Our target was a bacterial DUF6998 domain-containing protein: MNIEQMPFIIQELYSIVSVLEASFKGRKFTPHGHLAGSIGEVLASYYYDLELLPCSTKTHAAKTKDNKFVKIKVTQGKSIGISSKPDYLIVIKILPDGSIEEIYNGSGYLAWHNTGKTQRNGQRSISINKLNKLMEDMPINLRIPRVK

We started from this 94-residue minibinder: DYVASLAAFLLELLQRAFEQAGPSMTNEIARLFKRLFRIFLRLFAAAGNDDDGQREFERFMRSFFDIMARNRVRSFFSDDDDDDDDDDDDDDDG

Folding the sequences together gives this model.
Amino acid sequence: MNIEQMPFIIQELYSIVSVLEASFKGRKFTPHGHLAGSIGEVLASYYYDLELLPCSTKTHAAKTKDNKFVKIKVTQGKSIGISSKPDYLIVIKILPDGSIEEIYNGSGYLAWHNTGKTQRNGQRSISINKLNKLMEDMPINLRIPRVK
Amino acid sequence: DYVASLAAFLLELLQRAFEQAGPSMTNEIARLFKRLFRIFLRLFAAAGNDDDGQREFERFMRSFFDIMARNRVRSFFSDDDDDDDDDDDDDDDG
């Protein structure tokens, strides 16, 4: 896959979504669920210079060139769910123009130990507000550098 | 496969746009068809050129034009209204 073309393709996709949502007020066309997650993994791979792992890989979606394993989550609401403890966690919001806003970037251990109870689907929830608070004190050496 | 998932989403957008628009908005939806088609071409260009990719491309092309025909869009390649030159994440492993 040519990762360098993907941000452009996704931005164009989100532009069309915006036209549809402007034309049909109250109707949602924004990617969600599994698709939004996949888009987020591709975008994070581009912005953080990550190697995507095979789709069947558990826990982590990608890794850095120096073998830091990263879980990527896309938020479209007030919280995210995680089902296992990642080494590193990046949480992003995809903006209406297809660009990203970083919500969390750092220790997966720290995020995991700040989740709530395990839900029936095996996921633990953590709020965006909590993630923002954890980032206030995140050491730079625990963050994955954003290179784009 | 990211490409297949995005291509399926583009087809869904097209179908939903026609379902929402009704006859009175066909021209506006036709302009979206040109943009959707261009994204579709770029998506398959990004995927690479193997036999599986070519078969998926042809399948999606057929689906795209079937949707256009069902909604009485005869030709969008002859329309010179181009797109303006504007100057474009959740985890499912739970």
């Amino acid at each position: 896959m040519n990762i360098e073309q993907m941000p452009f393709i996704i931005q164009e996709l989100y532009s069309i979504v915006s036209v549809l949502e402007a034309s049909f007020k109250g109707r949602k066309f924004t990617p969600h669920g599994h698709l939004a997650g996949s888009i987020g993994e591709v975008l994070a791979s581009y912005y953080y210079d990550l190697e995507l792992l095979p789709c069947s890989t558990k826990t982590h979606a990608a890794k850095t060139k120096d073998n830091k394993f990263v879980k990527i989550k896309v938020t479209q609401g007030k919280s995210i769910g995680i089902s296992s403890k990642p080494d590193y966690l990046i949480v992003i919001k995809i903006l209406p123009d297809g660009s990203i806003e970083e919500i969390y970037n750092g220790s997966g251990y720290l995020a995991w130990h700040n989740t709530g109870k395990t839900q029936r689907n095996g996921q633990r929830s953590i709020s965006i507000n909590k993630l923002n608070k954890l980032m206030e004190d995140m050491p730079i050496n625990l963050r994955i550098p954003r290179v784009k | 496969d990211y490409v297949a998932s995005l291509a399926a989403f583009l087809l869904e957008l097209l179908q939903r746009a026609f379902e929402q628009a009704g006859p009175s908005m066909t021209n506006e939806i036709a302009r979206l068809f040109k943009r959707l088609f261009r994204i579709f071409l770029r998506l398959f260009a990004a995927a690479g050129n193997d036999d599986d990719g070519q078969r998926e491309f042809e399948r999606f092309m057929r689906s795209f034009f079937d949707i256009m025909a069902r909604n009485r869009v005869r030709s969008f390649f002859s329309d010179d209204d181009d797109d303006d030159d504007d100057d474009d994440d959740d985890d499912d492993d739970g």

The site was largely helical and hydrophobic. From the binder's first helix, Tyr2 lay against target Val42, Phe9 against target Leu13, Val17, Pro31 and Leu35, and Gln20 against target Phe24 and Arg27. Its second helix ran from target Phe24 past Ile16 to Asn2. Every structure and outcome here was computed, and none of these binders was made or measured.

## Variant 1

Predicted affinity after Phe9→Trp and Ala46→Leu stood far below that of the start, our first working design. Trp9 kept the old ring's partners, but Leu46, in the second helix, lost alanine's backbone hydrogen bond to target Asn2. Binder Tyr2 also lost its bond to target Glu41, suggesting that this end was disturbed.

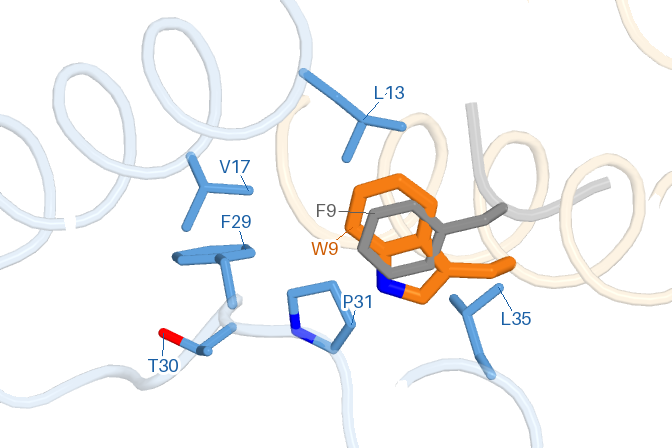
Phe9→Trp, with the old side chain gray, the new one orange, and target residues including Leu13, Pro31 and Leu35 blue. Only one of the repeated predictions is pictured each time, with dashes for its possible hydrogen bonds; the description keeps to bonds found in a majority of the models.

## Variant 2

Phe9→Ile and Arg35→Phe gave what was predicted to be a far poorer binder than the working design. Arg35 had hydrogen-bonded to target Ser15 and leaned on Ile16. The variant could not be placed reliably, so we had no new contacts to explain the result.

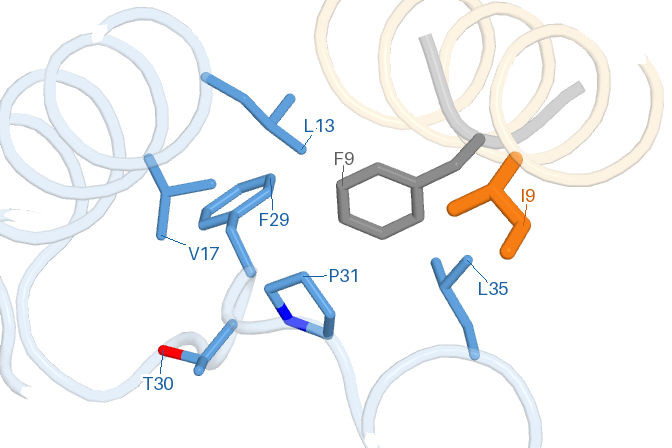
Phe9→Ile, overlaid on the earlier pose, with target Leu13, Pro31 and Leu35.

## Variant 3

In complex with the target, the Tyr2→Ile and Ser63→Glu variant was predicted to bind more favorably than the working design. Ile2 gave up target Leu52 and the Glu41 hydrogen bond, kept Met1, Ser38 and Val42, and added Met6. A compact hydrophobic group may suit that patch. Position 63, in the third helix, made no lasting target contact, though its effect was not isolated. We carried both edits forward.

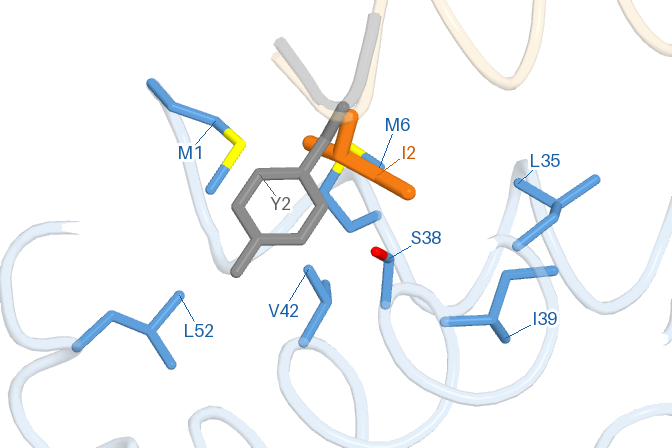
Tyr2→Ile with target Met1, Met6, Ser38 and Val42.

## Variant 4

When we introduced Phe9→Trp and Leu32→Ala, we saw looser predicted binding than with the working design. Trp9 added target Val17, but Ala32, in the second helix, let go of target Ile16 and Val19, keeping only Leu20. That lost hydrophobic cover may have outweighed any gain.

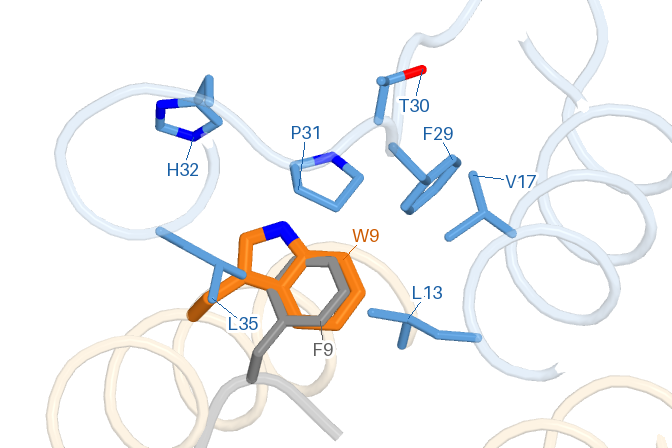
Phe9→Trp with target Leu13, Val17, Pro31 and Leu35.

## Variant 5

Computed affinity after Ile2→Leu and Phe9→Lys fell far below the working design's. Leu2 lost target Ser38. Lys9 hydrogen-bonded to the backbone of target Phe29 but left target Leu13, and a charge in such oily surroundings was probably costly.

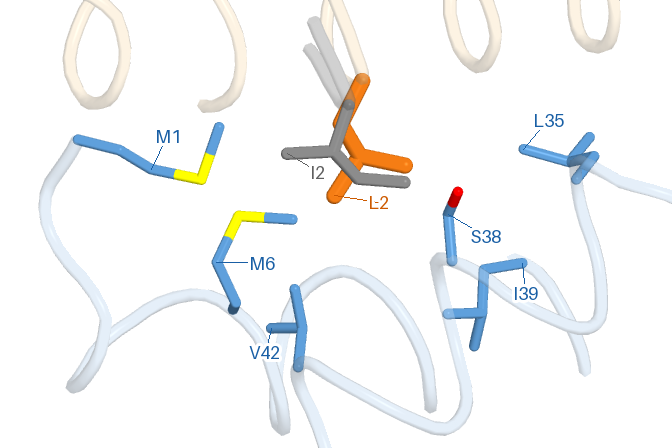
Ile2→Leu with target Met1, Met6, Ser38 and Val42.

## Variant 6

Phe9→Leu and Ala21→Pro were predicted to make a much poorer binder than the working design. Leu9 no longer reached target Pro31, and Pro21, in the loop between the first two helices, lost alanine's contact with target Phe24. Either gap in the packing could have mattered.

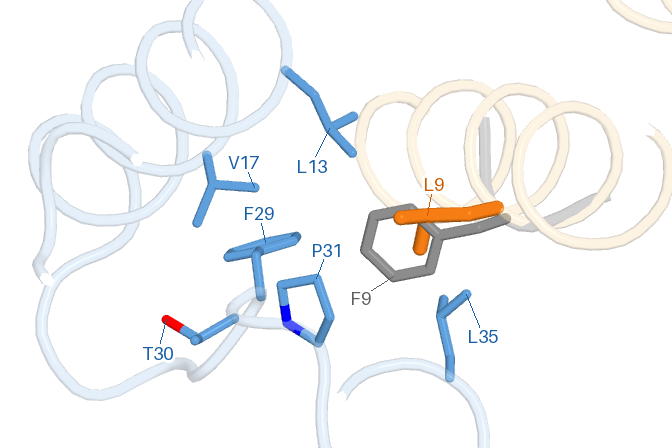
Phe9→Leu with target Leu13, Pro31 and Leu35.

## Variant 7

The Phe9→Trp and Phe33→Leu variant was computed to bind less favorably than the working design. Trp9 again added target Val17, while Leu33 lost the contact that Phe33 had made with target Ile16. Perhaps the second helix needed the ring's reach.

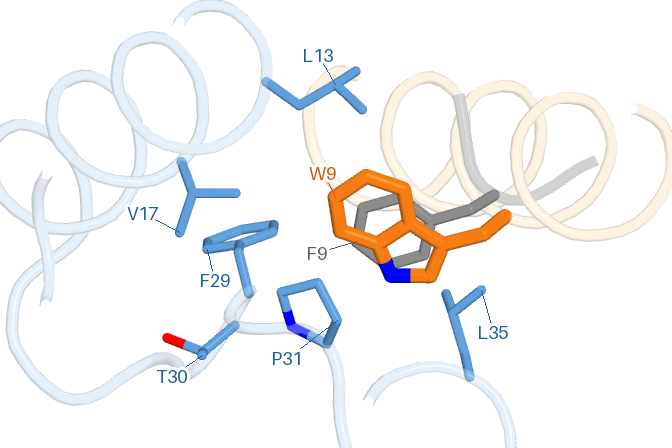
Phe9→Trp beside target Leu13, Val17, Pro31 and Leu35.

## Variant 8

With Ile2→Pro, Leu32→Ala and Leu36→Met, predicted binding loosened relative to the working design. Each position shed target contacts: Pro2 lost Met6 and Ser38, Ala32 merely grazed Ile16, and Met36 lost Leu13. Thinner packing along both helices was a plausible cause.

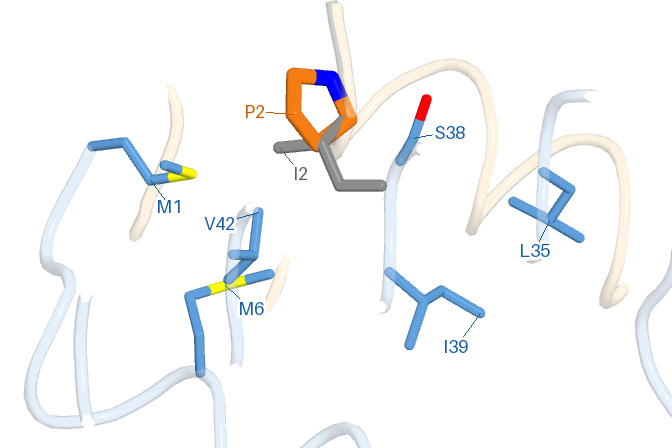
Ile2→Pro with target Met1, Met6, Ser38 and Val42.

## Variant 9

Expected affinity after Leu13→Lys, Ala21→Ser and Leu36→Phe stood below the working design's. Lys13 traded target Leu20 for a hydrogen bond to the backbone of target Lys28, and Ser21 only brushed target Phe24. Phe36 added target Val17 and Leu20, but the binder shifted, possibly to accommodate that ring, and its Phe9 lost target Leu13.

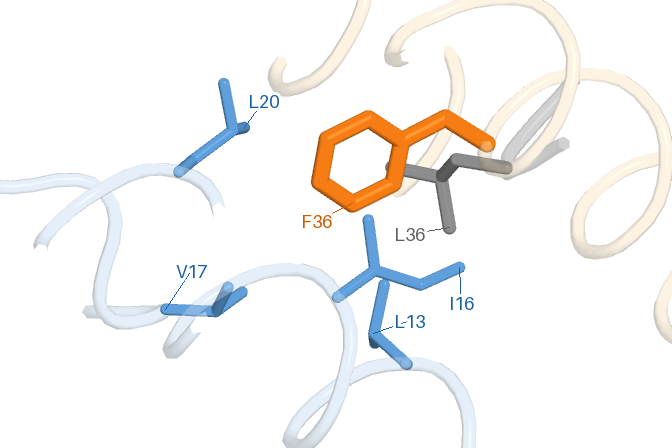
Leu36→Phe, with the old binder overlaid on the new pose, beside target Leu13, Ile16, Val17 and Leu20.

## Variant 10

Leu13→Met, Leu32→Ala and Met61→Ile were predicted to yield a poorer binder than the working design. Met13 added target Ile16, and position 61, in the third helix, stayed off the interface. Ala32 lost target Val19 and Leu20. Every variant with that alanine fared worse, which implicated it, although it never appeared alone.

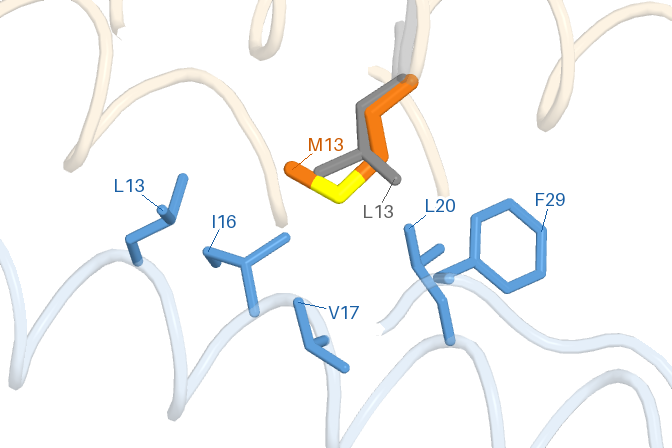
Leu13→Met with target Ile16, Leu20 and Phe29.

## Variant 11

In the complex, the Ala21→Leu and Arg35→Val variant was predicted to bind less favorably than the working design. Leu21 still met target Phe24. Val35 rested on target Ile16 but gave up the salt bridge that arginine now made with target Glu12. Binder Arg38 and Arg42 took over that pairing, so the cost may have lain elsewhere: binder Leu32 and Leu43 lost target Val19 and Ile9, respectively.

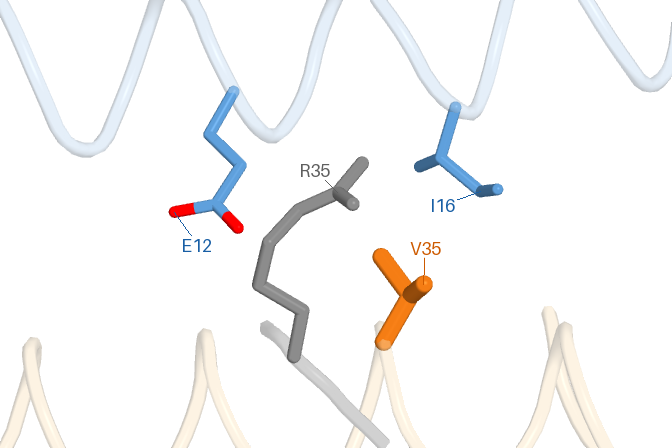
Arg35→Val with target Glu12 and Ile16.

## Variant 12

When we introduced Ser5→Leu and Leu13→Ile, predicted binding held about steady. Ser5 had skimmed target Leu35, whereas Leu5 settled against target His34. Ile13 kept target Phe29 but lost Leu20. These first-helix changes may have offset each other, and we left the working design unchanged.

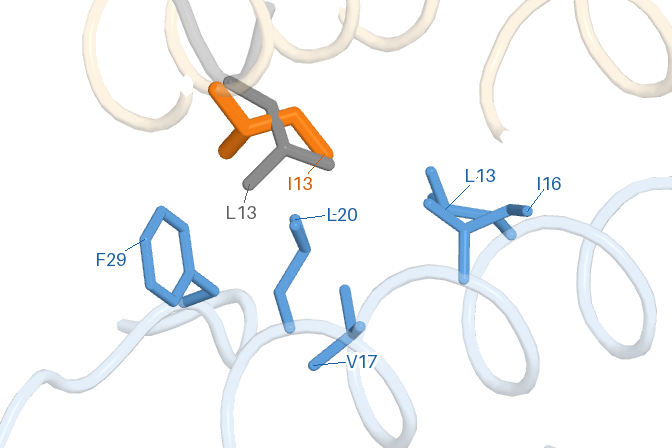
Leu13→Ile with target Leu20 and Phe29.

## Variant 13

Predicted affinity after Phe9→Trp, Leu13→Met and Gln20→Leu rose above the working design's. Trp9 added target Val17, while Met13 kept only target Phe29. Binder Leu20 lost glutamine's hydrogen bond to target Arg27 but still lay against that residue and Phe24, whose ring should suit a nonpolar neighbour. Unlike the earlier tryptophan variants, this one left the second helix intact, which may explain the difference. All three edits went forward, with none individually credited.

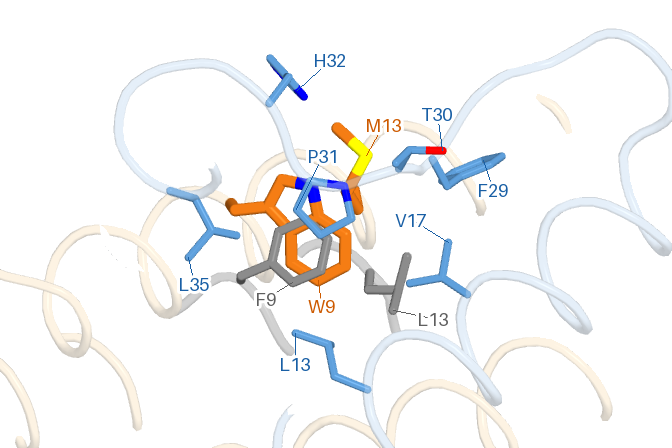
Phe9→Trp and Leu13→Met with target Val17, Phe29, Pro31 and Leu35.

## Variant 14

Met13→Phe, Ala46→Met and Ala47→Ser produced what was modelled as a far poorer binder than the working design. Phe13 gained target Leu20, and Ser47 lost faint contacts with target Met1 and Met6. Met46 touched target Asn2 and Ile9 but lacked the backbone hydrogen bond, suggesting that its bulk held the chains apart.

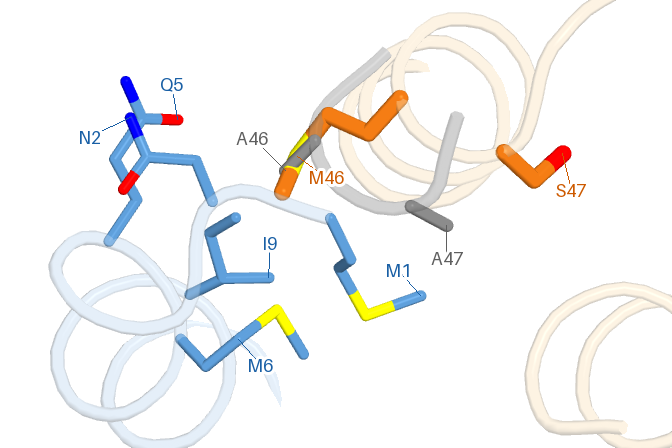
Ala46→Met and Ala47→Ser with target Met1, Asn2, Met6 and Ile9.

## Variant 15

The Ile29→Val and Ile39→Val variant was computed to bind more favorably than the working design. Both edits trimmed second-helix side chains. Val29 kept target Phe24, while Val39 kept target Glu12 and Leu13 but lost Ile16. The contacts did not explain the gain. We kept both edits.

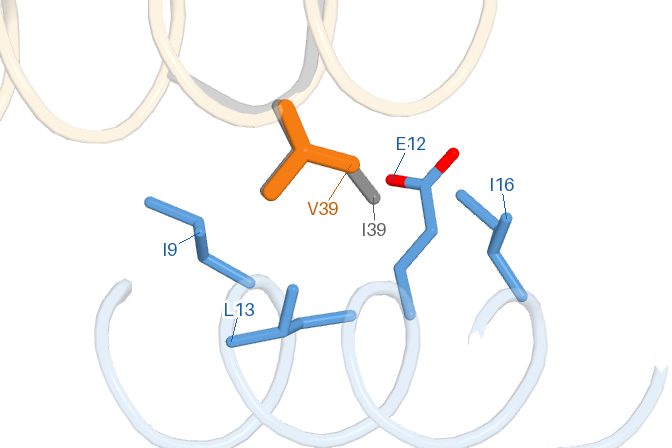
Ile39→Val with target Glu12, Leu13 and Ile16.

## Variant 16

On introducing Arg16→Gln and Ala46→Leu, we saw looser computed binding than with the working design. Gln16 removed a positive charge near target Arg27, but also a hydrogen bond to the backbone of target Lys28. Leu46 exchanged the backbone bond with target Asn2 for contact with Gln5 and Ile9. Apparently the lost bonds were not repaid.

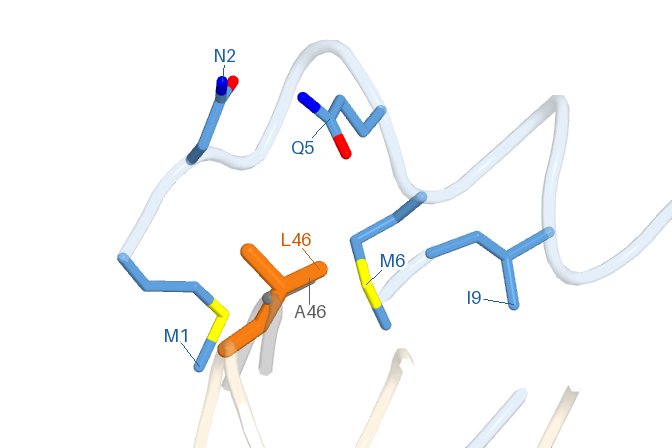
Ala46→Leu with target Asn2, Gln5 and Ile9.

## The design and its target

The best design was variant 15, predicted to bind far better than the start: DIVASLAAWLLEMLQRAFELAGPSMTNEVARLFKRLFRVFLRLFAAAGNDDDGQREFERFMREFFDIMARNRVRSFFSDDDDDDDDDDDDDDDG

It carried Tyr2→Ile, Phe9→Trp, Leu13→Met, Gln20→Leu, Ile29→Val, Ile39→Val and Ser63→Glu.

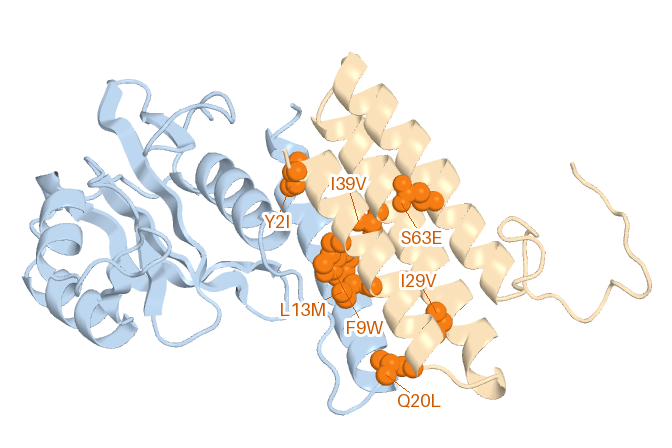
The whole final complex, with the target pale blue, the binder pale orange and side chains that differ from the start as orange spheres.

So what did this target want? Because edits always came in groups, our answers remain inferences. On the binder's first helix, the predictions favored isoleucine at 2 against target Val42, a large aromatic at 9 between target Leu13 and Pro31, and nonpolar side chains at 13 and 20 over target Phe29 and Phe24. On the second, they favored Leu32, Phe33 and Leu36 over target Ile16 to Leu20, flanked by valines at 29 and 39. They also favored keeping binder Arg16, Ala21 and Arg35, and a small Ala46 whose backbone could reach target Asn2.

They disfavored variants with aliphatic or charged residues at binder position 9, lysine at 13, proline at 2 or 21, smaller side chains at 32 or 33, or bulk at 46.